Q: The target is a bacterial GCN5-related N-acetyltransferase: MLPTIRKATTGDISQIVDFQMNMALETERLELNRDILTAGVTNVLTGDRGASYYMAEIEGTLAGMLMITLEWSDWRNGWVWWIQSVYTRPEFRGKGLYKMLYSHIVNLAEKSEEVSGIRLYVDKTNTSAQKVYKTLGMNGDHYLVYEWMKG
The starting binder is a nanobody, numbered sequentially along its chain: QVQLVESGGGLVQPGGSLRLSCAASGSTFGVKDLGWYRQAPGKQRELVAHITNLRVREYADSVKGRFTISRDNAKNTVYLQMNSLKPEDTAVYYCNEYLETVYYTDGGYRYKYDSWGQGTQVTVSS

Predicted starting complex, target first:
């Protein structure tokens, strides 16, 4: 059965929230506040936040997702897409779904003269994800990410 | 659900310009992908230009360099600026919102659209 990819709609809110909760628990041992997350997901799907979720389906069942957000690069006079919130349900792992989602996003970016590239964060301890991204041709050696979070 | 009203068509000489407008009603205008399509007599409806909520614009090869798609989310409106018009641009022009784009691993794809509006006629004639 062929996998398919589509943009999310407001009908996907609860499933996206579940995916994000599962991802945070699995990868960071962090239980997200469900109410805050639901509002954030809703704001992406109903407002102009410069963000989109893409949903992957196998045999009519949602199998995974990722989110794209925008960064303006004045150096390149163009947009940089950030891949965020990557999640594949456990029962659909090991089937190349992750590479298919990534390849789809690259294809969309390549069609646009206004999109200059793709970036993402990966947890420093997630060596398997880092290896996948290197295999896909991404360079992880250029920057360190520093953050200051309010509160 | 969403009502799309196209306007701005008319009769124009070759080399002329027109600006089409598409006003949409609905609460999710800013998050949807929007496109302009056209249908000439006896031909299938074809994509002319496409703009996404991630600021990507795509054009059919036949209109690149001549047409520009844009959107104004505050006015819930998408525009098509058509310059250097040719007789082969004669058609009824429609706008639509994509509800879903489905991609297949063999390179195929399928769009799922909302209902079509009435369109606006563009005629390019000497």
């Amino acid at each position: 059965m062929l996998p398919t990819i589509r943009k999310a709609t407001t009908g996907d809110i609860s499933q996206i929230v579940d995916f994000q909760m599962n991802m945070a628990l699995e990868t960071e041992r962090l239980e997200l506040n469900r109410d805050i997350l639901t509002a954030g997901v809703t704001n992406v799907l109903t407002g102009d936040r410069g963000a989109s979720y893409y949903m992957a389906e196998i045999e009519g069942t949602l199998a995974g997702m990722l989110m794209i957000t925008l960064e303006w690069s004045d150096w390149r006079n163009g947009w940089v897409w950030w891949i965020q919130s990557v999640y594949t349900r456990p029962e659909f792992r090991g089937k190349g779904l992750y590479k298919m989602l990534y390849s789809h996003i690259v294809n969309l970016a390549e069609k646009s003269e206004e999109v200059s590239g793709i970036r993402l964060y990966v947890d420093k301890t997630n060596t398997s994800a880092q290896k996948v991204y290197k295999t896909l041709g991404m360079n992880g050696d250029h920057y360190l990410v520093y953050e200051w979070m309010k509160g | 659900q969403v009502q799309l009203v196209e306007s701005g068509g008319g009769l124009v000489q070759p080399g002329g310009s027109l600006r089409l407008s598409c006003a949409a009603s609905g609460s999710t205008f800013g998050v949807k992908d929007l496109g302009w399509y056209r249908q000439a007599p006896g031909k299938q409806r074809e994509l002319v230009a496409h703009i996404t909520n991630l600021r990507v614009r795509e054009y059919a090869d036949s209109v690149k360099g001549r047409f520009t798609i844009s959107r104004d989310n505050a006015k819930n409106t998408v525009y098509l600026q058509m310059n250097s018009l040719k007789p082969e641009d004669t058609a009824v022009y429609y706008c639509n919102e994509y509800l879903e784009t489905v991609y297949y691993t063999d390179g195929g794809y399928r769009y799922k659209y909302d209902s079509w509006g009435q369109g606006t006629q563009v005629t390019v004639s000497s």
Where does it sit?

A: It covers strands around target Lys7, Ser52 and Trp81, along with neighboring helices and loops. Binder Asp33 and Arg57 form salt bridges with target Lys7 and Glu114, respectively. All structures here are modeled, so every binding effect is a prediction, not a measurement.

Q: What do G30A and V31Y do in CDR1?

A: Binder Gly30 has no steady contact, while Val31 rests against target Leu45, Thr46 and Gly47. The pair is computed to be favorable and gives the new working design. Ala30 meets target Gly47 and Asp48. Tyr31 lies against target Lys7, Val44, Leu45 and Ser52, hydrogen-bonding to the Tyr53 backbone and, through its own backbone, to Lys7. Fuller packing may help, though neither substitution is isolated.

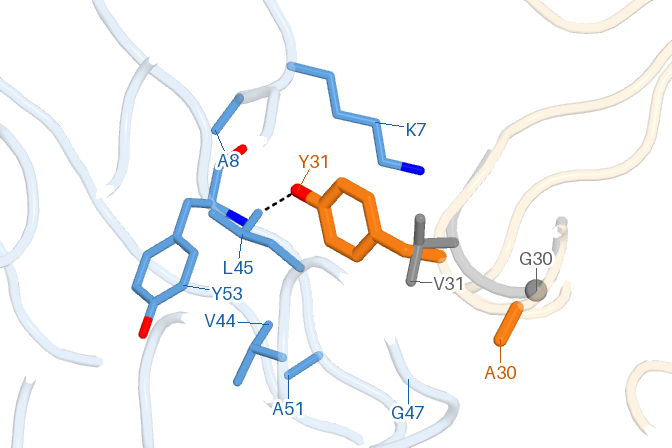
V31Y and G30A, with old side chains gray, new ones orange, and target residues including Lys7, Leu45 and Gly47 blue. Here and below, any dashes link polar atoms that lie close in one sampled model; the text follows the consensus of the predictions, so the two can differ.

Q: And Y109R in CDR3?

A: Binder Tyr109 has no lasting partner. This substitution is computed to be favorable and is kept. Arg109 sits near the like-charged target Lys111, which hardly explains a gain. The benefit may be indirect: binder Tyr31 adds a hydrogen bond to the target Ala8 backbone, and binder Thr101 pairs backbones with target Lys7.

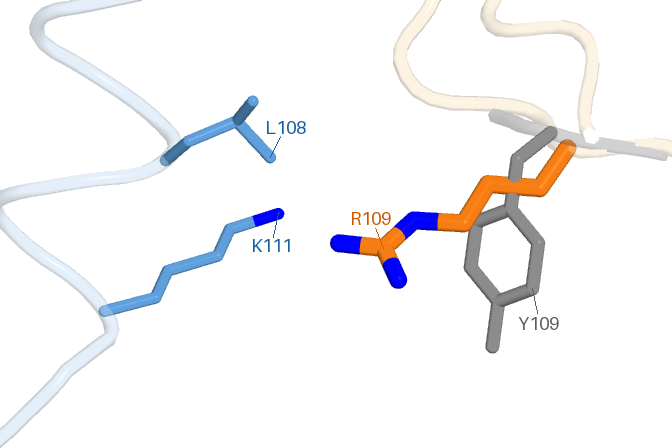
Y109R beside target Leu108 and Lys111.

Q: What about Y31V with D33L?

A: Both binder residues engage target Lys7, Tyr31 through a backbone hydrogen bond and Asp33 through its salt bridge. The mutant is computed to be strongly unfavorable, with no reliable placement on the target. Since the starting design accommodates valine, I suspect the lost charge pairing.

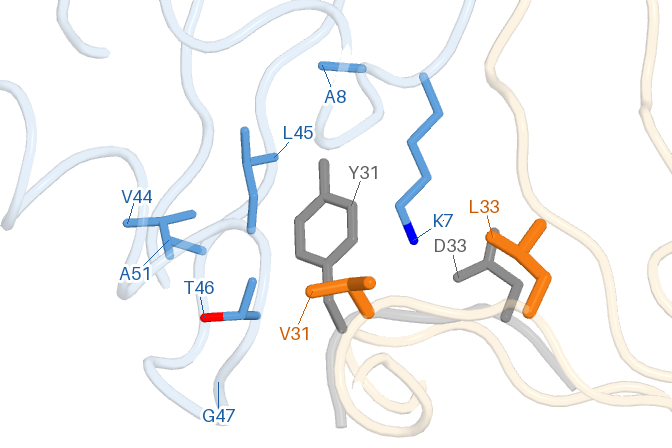
Y31V and D33L with target Lys7, Val44 and Leu45.

Q: How does A30N with Y31L fare?

A: Binder Ala30 touches target Gly47 and Asp48, while Tyr31 lies by target Val44 and Leu45. Replacing both is computed to be highly unfavorable, and the binding geometry is uncertain. Asparagine may crowd the target loop, or branched leucine may fit poorly.

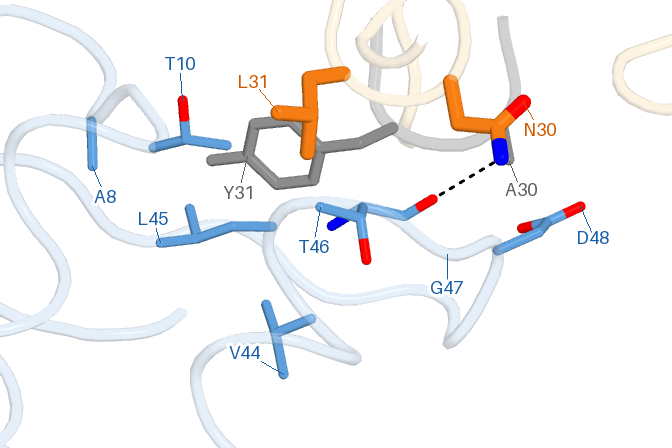
Y31L and A30N near target Leu45, Gly47 and Asp48.

Q: Suppose A30N comes with L54F in CDR2?

A: Binder Ala30 borders target Gly47 and Asp48; Leu54 nestles among target Ala51, Ser52, Tyr54, Ile68, Leu70 and Trp81. This too is computed to be strongly unfavorable, without a dependable model of the complex. Phenylalanine could overfill that largely hydrophobic patch, but A30N could equally be responsible.

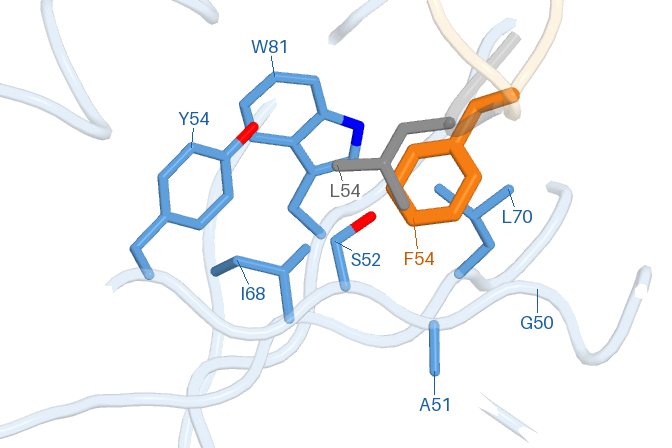
L54F among target Ile68, Leu70 and Trp81.

Q: What does Y31A do alone?

A: Binder Tyr31 contacts target Lys7, Val44, Leu45 and Ser52, plus the Ala8 and Tyr53 backbones. Trimming it is computed to be neutral, and the working design keeps tyrosine. Ala31 retains the backbone hydrogen bond to target Lys7 and touches Leu45 and Thr46, while binder Asn53 gains a hydrogen bond to target Ser52. The ring therefore seems dispensable.

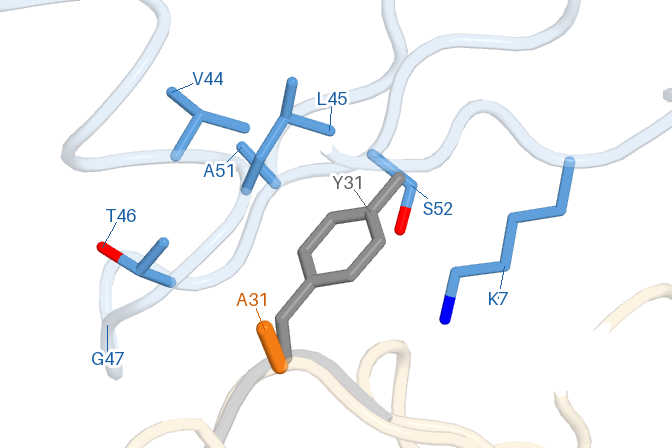
Y31A with target Lys7, Leu45 and Thr46.

Q: And Y31N together with R55G?

A: Binder Tyr31 has those same partners, and Arg55 in CDR2 leans on target Trp79. The combination is computed to be unfavorable. Asn31 keeps the bond to target Lys7 and hydrogen-bonds to the Leu45 backbone, but Gly55 only grazes target Ser112, and binder Ala30 loses target Asp48. Reduced packing or a looser CDR2 may be the cost.

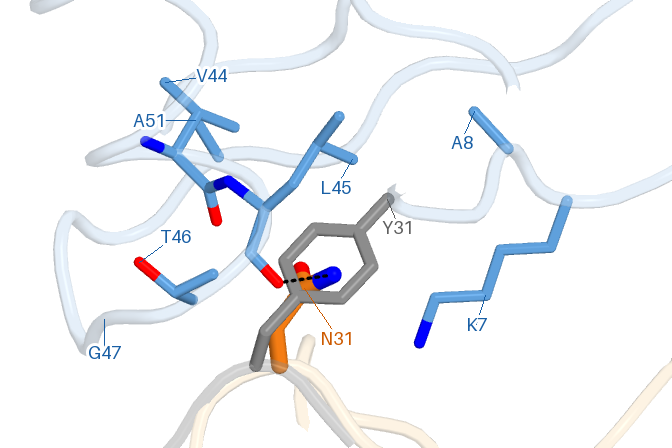
Y31N near target Lys7, Val44 and Leu45.

Q: What happens with Y31L and Y104I?

A: Binder Tyr31 sits by target Lys7 and Leu45, and Tyr104 in CDR3 rests on target Thr4. The result is computed to be very unfavorable, leaving no trustworthy contacts to interpret. Both mutants containing Leu31 fare badly, which casts suspicion on it without isolating it.

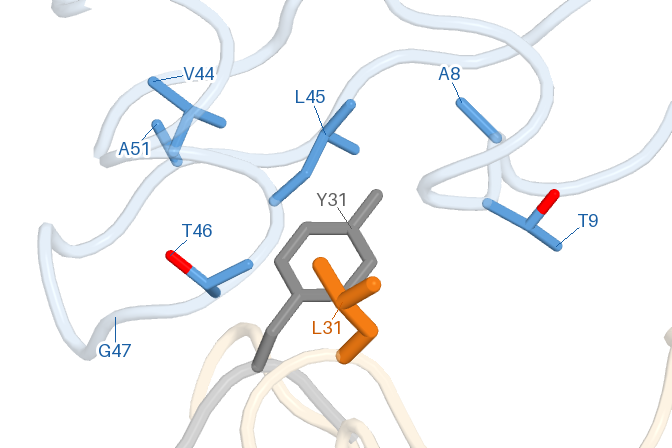
Y31L beside target Ala8, Val44 and Leu45.

Q: How about E58T, V102I and T105N?

A: Binder Glu58 brushes target Lys111, while Val102 and Thr105 lie against target Thr4 and Pro3, respectively. Together the substitutions are computed to be unfavorable. Thr58 and Ile102 preserve their contacts, but Asn105 leaves Pro3 and scarcely reaches target Met100. Binder Tyr31 also loses its hydrogen bond to target Ser52. These losses may contribute.

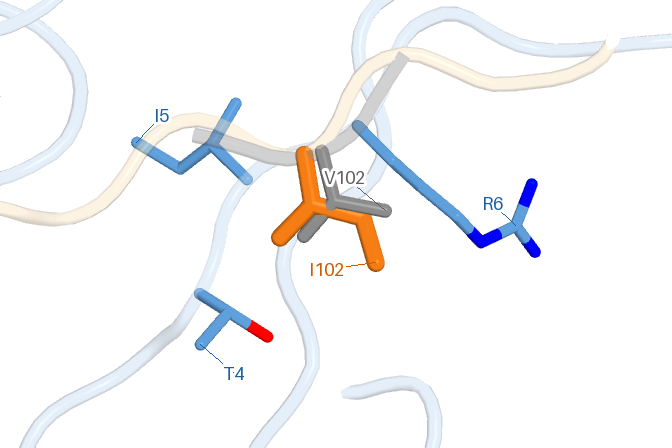
V102I with target Thr4, Ile5 and Arg6.

Q: What comes of K32L, Y104M and D114Y?

A: Binder Lys32 skims target Lys7, Tyr104 touches target Thr4, and binder Asp114 has no steady partner. This mutant is computed to be favorable and becomes the working design. Met104 forms a backbone-to-backbone hydrogen bond with target Pro3 and fits among Pro3, Thr4, Ile5, Met100 and His104. Leu32 and Tyr114 make only marginal contact. Binder Leu99 settles against target Arg6, Lys7 and Thr9, although some contacts disappear, including binder Thr101's backbone bond. Flexible, nonpolar methionine plausibly suits its niche, but the credit belongs to the set.

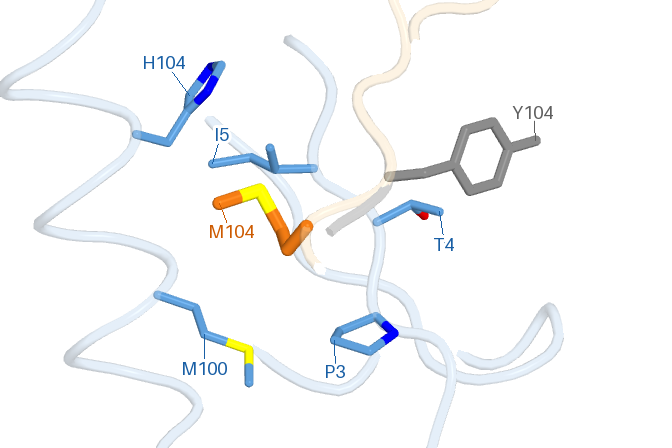
Y104M among target Pro3, Ile5, Met100 and His104.

Q: What about L99Q in CDR3?

A: Binder Leu99 spans target Arg6, Lys7 and Thr9. The swap is computed to be neutral, so leucine stays. Gln99 touches Arg6 and hydrogen-bonds to the Lys7 backbone, perhaps offsetting the lost packing.

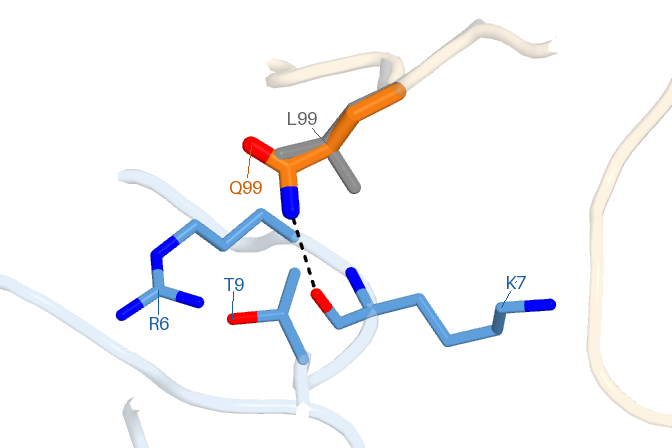
L99Q beside target Arg6, Lys7 and Thr9.

Q: And E100R with V102P?

A: Binder Glu100 lightly contacts target Ile5, Arg6 and Lys7; Val102 pairs backbones with target Ile5 and touches His104. The change is computed to be strongly unfavorable, and no convincing arrangement emerges. Proline lacks an amide hydrogen and could break that pairing, though the charge reversal near target Arg6 and Lys7 could also hurt.

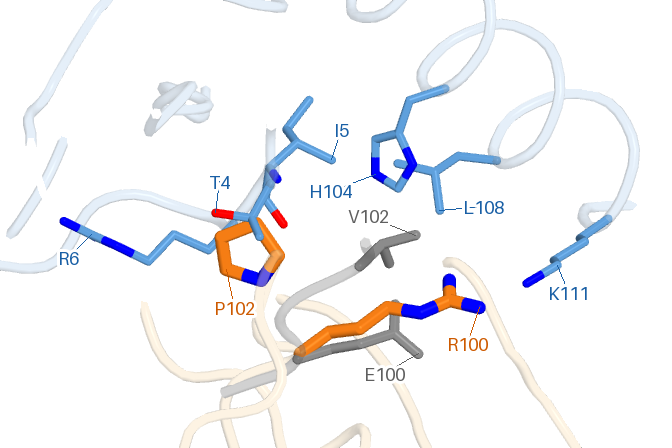
V102P and E100R with target Ile5, Arg6 and His104.

Q: How do T28S and G107Y compare?

A: Binder Thr28 in CDR1 meets target Thr46, while Gly107 in CDR3 has no stable contact. The pair is computed to be favorable and is carried forward. Ser28 still meets Thr46, and Tyr107 finds no steady partner. Nearby packing shifts, but the contacts do not explain the gain.

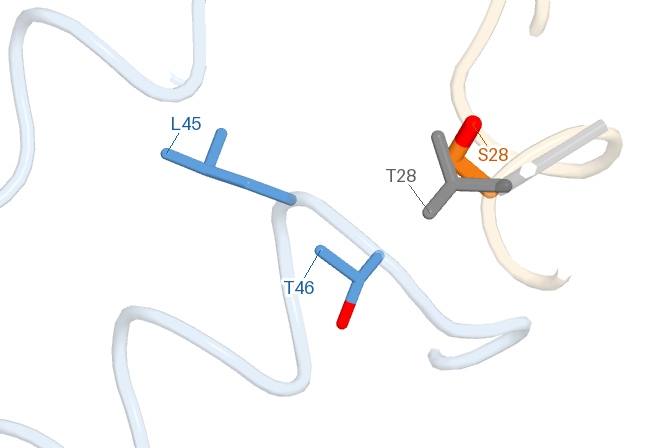
T28S near target Leu45 and Thr46.

Q: What does T52I do in CDR2?

A: Binder Thr52 makes no consistent target contact. Even so, isoleucine is computed to be highly unfavorable, and the nanobody cannot be placed reliably. Threonine's smaller size or hydroxyl may support the loop that presents binder Asn53 and Leu54.

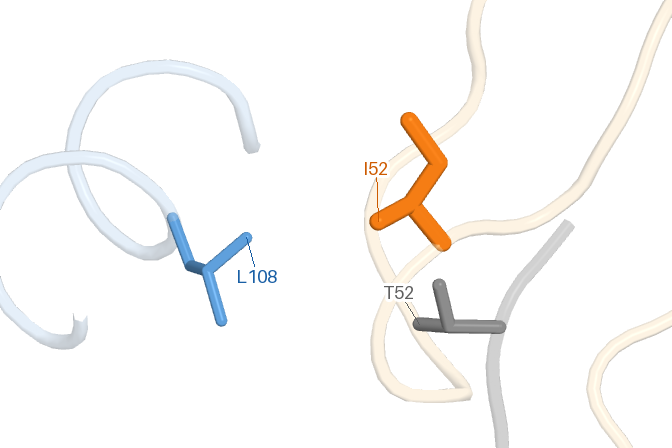
T52I with target Leu108.

Q: And L99Q combined with T105E?

A: Binder Leu99 now rests on target Lys7 and Thr9, and Thr105 on target Leu2. The mutant is computed to be essentially neutral and is not adopted. Gln99 again touches target Arg6 and bonds to the Lys7 backbone, while Glu105 keeps the Leu2 contact, suggesting an even trade.

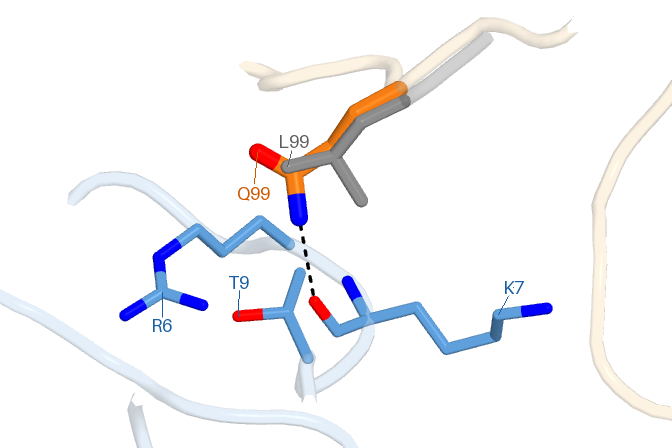
L99Q with target Arg6, Lys7 and Thr9.

Q: Which design is best overall?

A: The one carrying T28S, G30A, V31Y, K32L, Y104M, G107Y, Y109R and D114Y is computed to be far more favorable than the start, with a confidently modeled interface. Its sequence is: QVQLVESGGGLVQPGGSLRLSCAASGSSFAYLDLGWYRQAPGKQRELVAHITNLRVREYADSVKGRFTISRDNAKNTVYLQMNSLKPEDTAVYYCNEYLETVYMTDYGRRYKYYSWGQGTQVTVSS

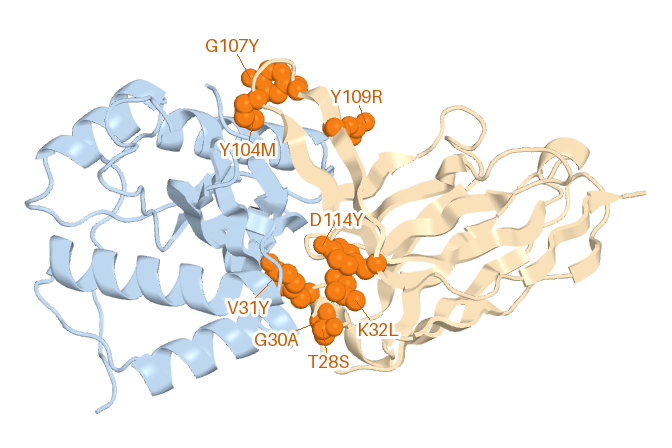
The whole final complex, with the target pale blue, the binder pale orange and the substituted side chains as orange spheres.

Q: What does this target want from a binder?

A: The predictions favor surrounding target Lys7 with an acidic binder Asp33, a polar Asn53 and the backbone of position 31, where tyrosine or alanine serves. They favor aliphatic binder Leu54 against target Ile68, Leu70 and Trp81, and retain basic Arg57 opposite target Glu114. In CDR3, nonpolar Val102 and Met104 combine packing with backbone bonds to target Ile5 and Pro3.

On the binder, the predictions argue against isoleucine at 52. Less certainly, because these appear only in combinations, they disfavor asparagine at 30, leucine at 31 or 33, phenylalanine at 54, glycine at 55, arginine at 100 and proline at 102.